# Single-residue changes in a minibinder against an EthD domain-containing protein

The target is an EthD domain-containing protein from Mycobacteriales.

Target sequence: MSAAVLFAWSSPTSQETDAEFNQWYDTVHAPQVKEAIGTEVRLNRYLLSEPNADNAATVPRYLAVYEFSDTDVATAHAALMGAFKGRKFDMSPTIDSKAGSMQWYTPVQ

Starting binder sequence: SEDIKEAIKAVEEAIKLVEKNPTNKDKEEAYKKLKKAAEKLKNTPLFPMMLQALYMFKQMDPSKRDFMIFFLYALLGKLEQ

The predicted pose of the binder on its target:
């Protein structure tokens, strides 16, 4: 079946917290997201690269793309929300709460 | 502490509203409770997260609902410690 994706945007609170933010994201947060979804999940992370300097962000902005094909969006979303409610996530003080968002996509084809 | 218990209740109410489709009246009432709880914790290490919760709840951006739920449950976990 075609893979679905979760787009998860996040940023550190500043340039100075960037290294600690990425350490936490890669070693704590992302594994917890994968565990919550509960299937085989492929993760690729990207740094926002704004070609127009007038629009450049003052702190790094990251996109995590979680790809999964063994379950659907509705099931994965419910599992993730359940894991939040179950206190299965550890928070980092380095995450900028104002910059976070999540979107869910299915393949067009 | 009594102030922490008040904050826990305020955050729990905010979570319920974010998970549902709240009315403007419900949002205003919950916002006032969150604001009062945050002010009582202003001299604690919990204050920055309470302020962020307050900001996010006031904005209530639909595109950030899942992230907001993440943040509020994480805050609740810290308050419960």

Nothing here rests on measurement, as every structure and every effect on binding is a computed prediction.

Step 1. The change under evaluation is Y55R, and the resulting binder is predicted to hold the target about as tightly as the starting design. Tyr55, in binder helix 3, rests against target Lys98, whereas arginine finds no lasting partner. This suggests that the tyrosine contact contributes little. The starting design is retained.

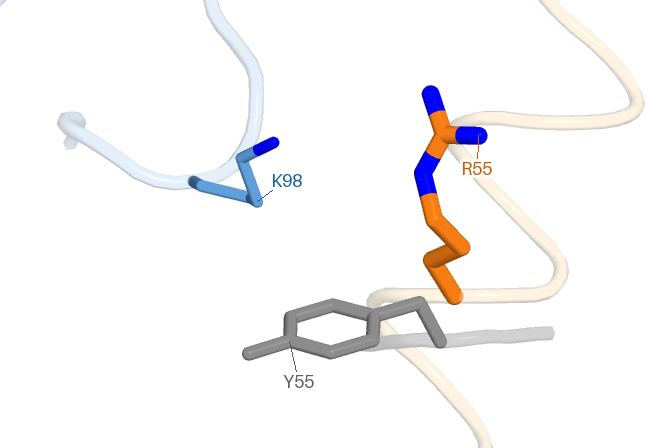
Close-up of Y55R beside target Lys98, with the old side chain in gray, the new one in orange and the target in blue. Throughout, dashed lines are the polar contacts of just the one model drawn; a bond that most other predictions lack is treated as absent in the text.

Step 2. Applied to the starting design, F67I is predicted to disfavor binding. Phe67, in binder helix 4, lies against target Ile95, Ser97, Gly100 and Ser101, where a loop leads through a short helix to a strand. Isoleucine keeps only Gly100 and Ser101, and binder Gln52 also stops packing against Ser97. The branched side chain is still hydrophobic, but apparently cannot cover the same surface as the flat ring. The change is dropped.

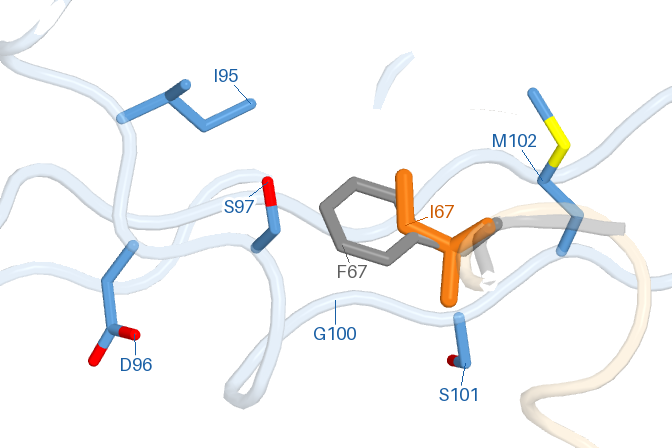
F67I is shown with target Ile95, Ser97, Gly100 and Ser101.

Step 3. Introducing F67Y is expected to lower binding to the target. Tyrosine preserves the contacts with target Ser97, Gly100 and Ser101 but exchanges Ile95 for Met102, while binder Asp66 loses its own contact with Met102. The added hydroxyl may shift the ring away from Ile95, so aromatic character alone seems insufficient. The binder keeps Phe67.

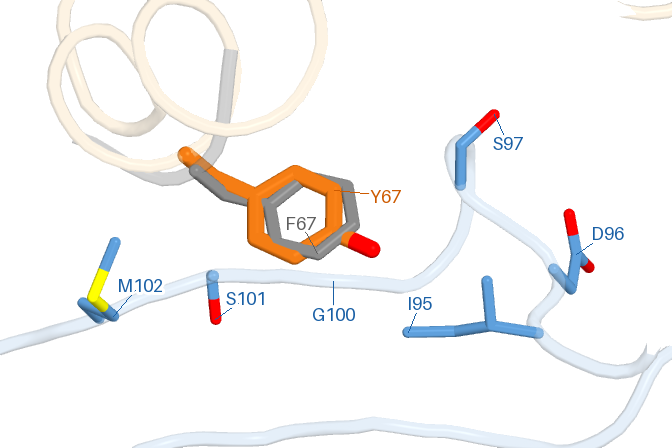
F67Y is shown with target Ile95, Ser97, Gly100, Ser101 and Met102.

Step 4. With I69E, the modelled binder grips the target about the same. Ile69, in binder helix 4, touches Met81 in a target helix, and glutamate does too, probably through the nonpolar stem that carries its charge. Nearby, binder Phe67 gains a contact with target Met102, and binder Phe70 with target Trp24. These additions bring no clear advantage, and the change is not kept.

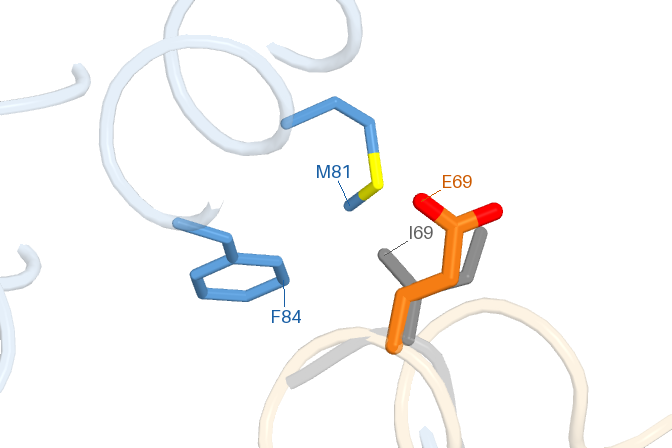
I69E is shown with target Met81 and Phe84.

Step 5. The change under evaluation is K78L, and the resulting binder is predicted to bind more tightly than the starting design. Lys78, in binder helix 4, only grazes target Met91, and leucine makes no persistent target contact, so the contacts do not explain the gain. Leucine is a good helix former and might steady the binder itself. K78L is carried forward in the best design so far.

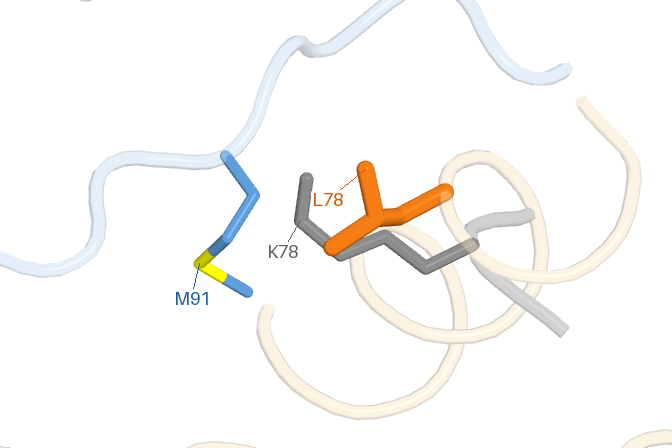
K78L is shown with target Met91.

Step 6. Applied to the best design so far, F67S strongly disfavors binding in the prediction. Serine touches target Gly100 and hydrogen-bonds to the backbone of Ser101, but gives up the ring's packing against Ile95 and Ser97. Binder Gln52 also loses both its packing against target Ser97 and its hydrogen bond to that residue's backbone. The new polar bond seems a poor replacement for the surface that phenylalanine covers. The change is discarded.

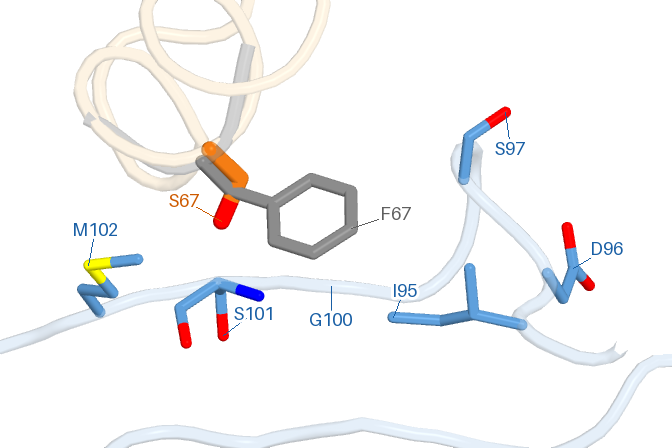
F67S is shown with target Ile95, Ser97, Gly100 and Ser101.

Step 7. Introducing F70M is predicted to lower binding. Phe70, in binder helix 4, sits among the rings of target His29, Phe84 and Phe89. Methionine keeps Phe84 but meets Met91 and Met102 in place of the others, and binder Gln52 loses its hydrogen bond to the backbone of target Ser97. A flexible chain probably fits this aromatic cluster less well than a rigid phenyl ring. The binder keeps Phe70.

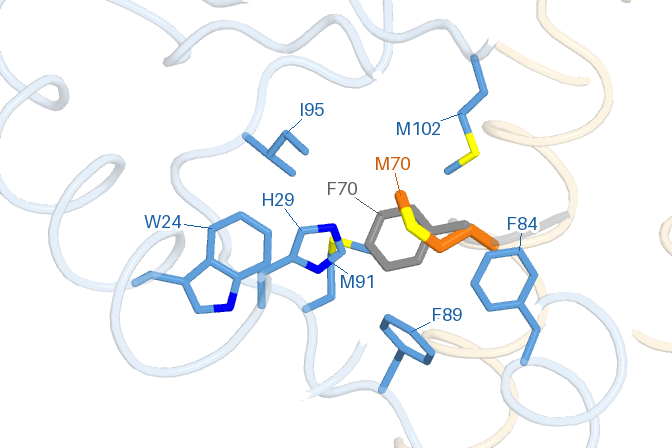
F70M is shown with target His29, Phe84, Phe89, Met91 and Met102.

Step 8. With F70Y, the binder is predicted to grip the target worse. Tyrosine retains target His29, Phe84 and Phe89 and adds Met102, while binder Lys64 and Leu78 gain contacts with target Ser101 and Met91, respectively. The contacts therefore do not account for the decline. One possibility is that the hydroxyl is costly to remove from water in this largely nonpolar site. The change is set aside.

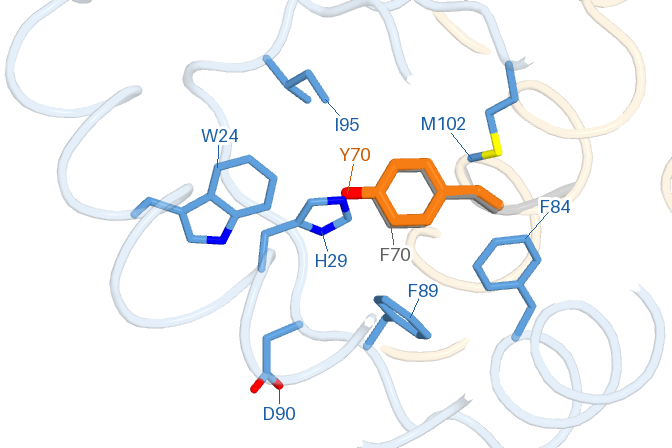
F70Y is shown with target His29, Phe84, Phe89 and Met102.

Step 9. The change under evaluation is F67N, and the result is a far looser predicted binder than the best design so far. Asparagine hydrogen-bonds to the backbone of target Ser97 and Gly100 and lies against Gly100 and Ser101, but the packing against Ile95 and Ser97 is gone. As with serine, backbone hydrogen bonds appear unable to make up for the ring. Every replacement tried here loses target Ile95, which points to that contact as important. Binder Phe67 stays.

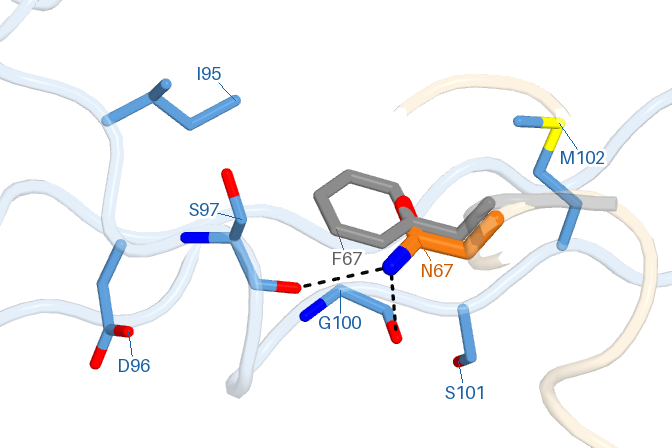
F67N is shown with target Ile95, Ser97, Gly100 and Ser101.

Step 10. Applied to the best design so far, A74L is computed to disfavor binding. Ala74, in binder helix 4, touches Met91 in a target loop, and leucine reaches both Met91 and Phe89. In binder helix 3, however, Gln52 loses its hydrogen bond to the backbone of target Ser97, and Met56 loses contact with the same residue. The extra bulk may wedge the surfaces apart. The binder keeps Ala74.

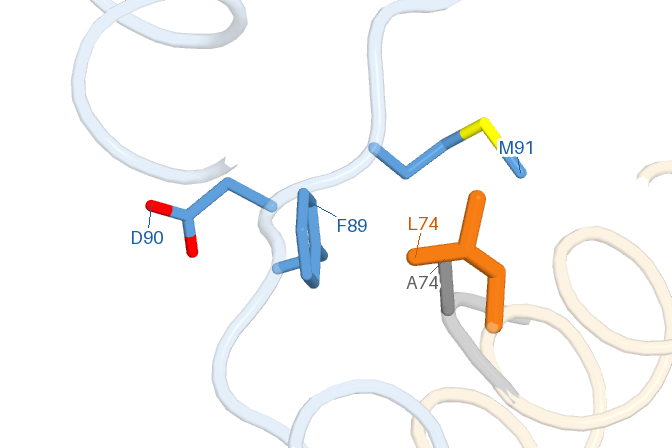
A74L is shown with target Phe89, Asp90 and Met91.

Step 11. Introducing Y73D is expected to lower binding sharply. Tyr73, in binder helix 4, lies against target Phe84 and Lys85. Aspartate still touches both and forms a salt bridge with target Arg87, and binder Glu19 forms another with Lys85, while binder Gln52 loses its bond to the target Ser97 backbone. The salt bridges probably fail to repay the cost of replacing a broad ring with a charge beside nonpolar Phe84. The change is dropped.

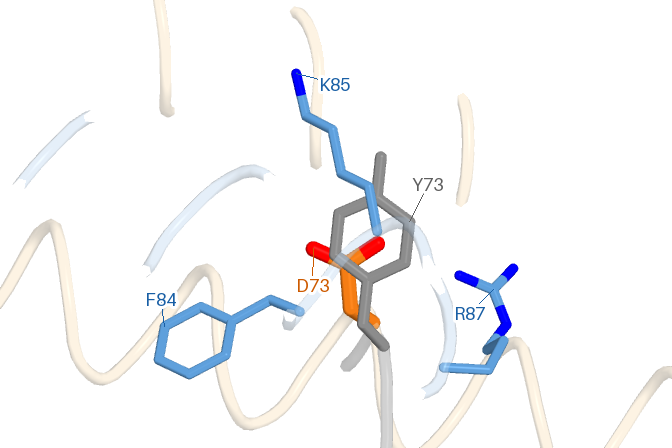
Y73D is shown with target Phe84, Lys85 and Arg87.

Step 12. With G77K, the binder is predicted to grip the target better. Gly77, near the end of binder helix 4, only brushes target Arg87. Lysine lies along Arg87, hydrogen-bonds to its backbone and forms a salt bridge with target Asp90. Its long chain and terminal positive charge seem well matched to this loop, adding contacts with no loss elsewhere. G77K joins K78L in the best design so far.

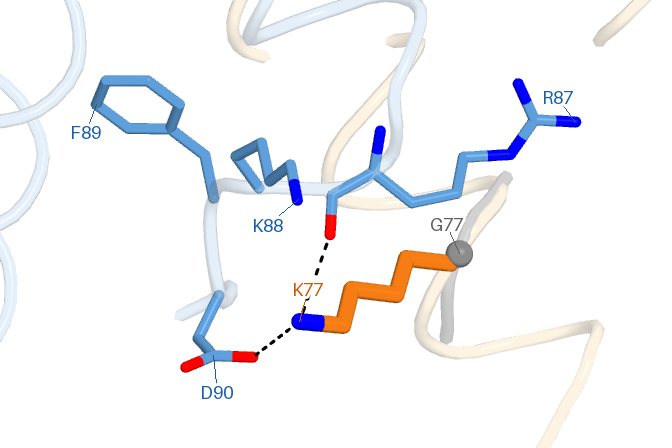
G77K is shown with target Arg87, Lys88, Phe89 and Asp90.

Step 13. F70M is evaluated again, now alongside G77K and K78L, and the resulting binder is predicted to bind more loosely than the best design so far. Here binder Phe70 contacts target Trp24, His29, Phe84 and Phe89. Methionine keeps His29 and Phe84 but trades Trp24 and Phe89 for Met91 and Met102, and binder Ile69 loses touch with target Phe84. As in step 7, poorer engagement of the aromatic cluster is a likely cause. The change is not kept.

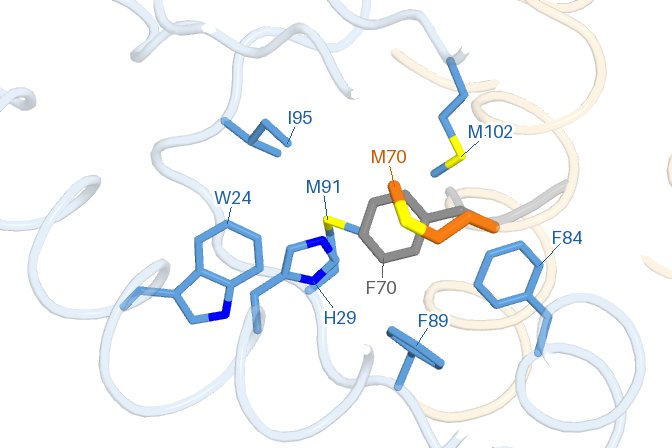
F70M is shown with target Trp24, His29, Phe84, Phe89, Met91 and Met102.

Step 14. Applied to the best design so far, Y55N is predicted to be roughly neutral for binding. The shorter asparagine gives up the contact between binder Tyr55 and target Lys98 and forms no stable one in its place. Together with Y55R, this suggests that the contact is dispensable. With no gain from the change, the binder retains Tyr55.

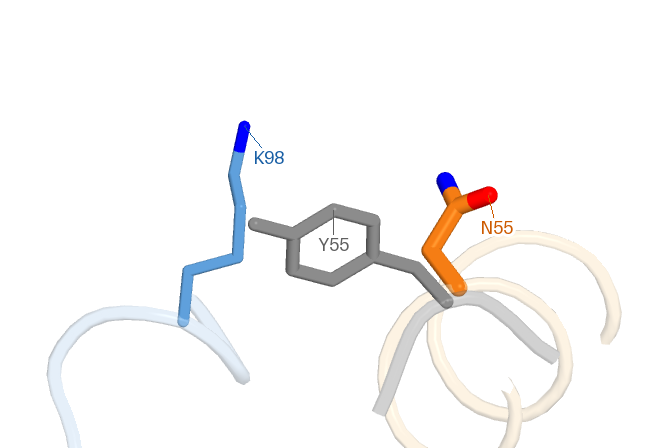
Y55N is shown with target Lys98.

Step 15. Introducing P62Q is predicted to lower binding. Pro62 lies in the binder loop between helices 3 and 4, and neither it nor glutamine keeps in contact with the target, so the contacts offer no explanation. Proline restricts backbone motion and may help this loop position the helices. The change is discarded.

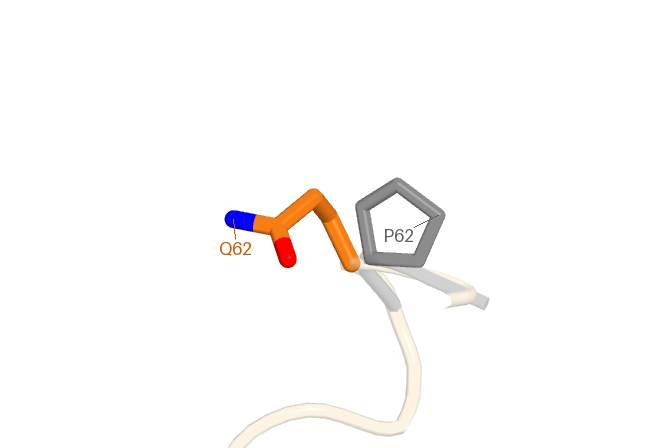
P62Q is shown with no target residue near enough to be drawn.

Step 16. With S63I, the modelled binder grips the target worse. Ser63, in the same binder loop, makes only a glancing contact with target Met102, whereas isoleucine settles against target Gln103. That new contact does not explain the decline, though a bulky, branched residue may suit the loop's shape less well than a small polar one. The binder keeps Ser63.

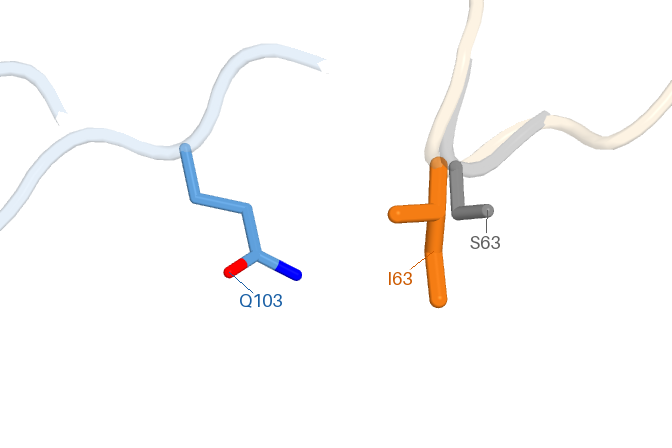
S63I is shown with target Gln103.

The best design overall is G77K+K78L. It is predicted to bind far better than the starting design, and its interface is modelled with confidence.

Final binder sequence: SEDIKEAIKAVEEAIKLVEKNPTNKDKEEAYKKLKKAAEKLKNTPLFPMMLQALYMFKQMDPSKRDFMIFFLYALLKLLEQ

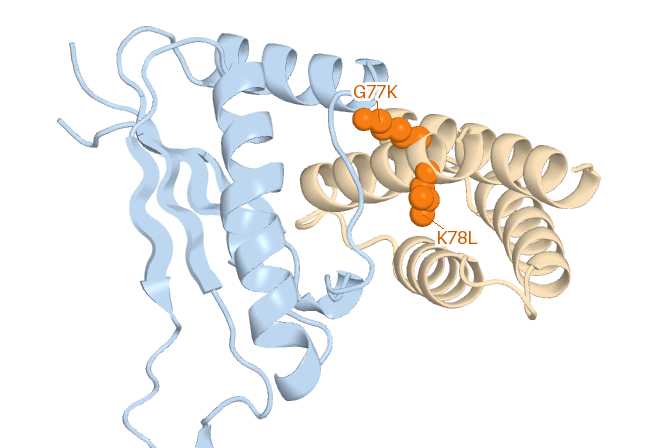
The whole final complex is shown with the target in pale blue, the binder in pale orange and the side chains of G77K+K78L as orange spheres.

Against this target, the predictions favor a binder that presents aromatic side chains along helix 4. Phenylalanine is preferred at binder position 67, against target Ile95, Ser97, Gly100 and Ser101, and at position 70, among target Trp24, His29, Phe84 and Phe89. Even tyrosine fares worse at both. Binder position 73 favors tyrosine over aspartate beside target Phe84, and position 74 favors small alanine over leucine against target Met91. Lysine at binder position 77 improves predicted binding, apparently by engaging target Arg87 and Asp90, while leucine at 78 helps without a lasting target contact.

Other contacts in the final model are never varied, so their individual worth is unknown. Binder Gln52 hydrogen-bonds to target Ile95 and Ser97, binder Asp66 to target His77 and Trp104, and binder Lys64 to the backbone of target Lys98. Binder Met49 and Phe71 rest against target Met91, and binder Glu80 pairs with target Arg87.

Binder positions 55 and 69 tolerate the replacements tried. The predictions weigh most heavily against small polar residues at 67 and aspartate at 73, despite their new hydrogen bonds or salt bridges, and also disfavor methionine at 70 and the loop changes P62Q and S63I. They favor keeping the aromatic contacts and the connecting loop intact while extending a long, positively charged side chain toward target Asp90.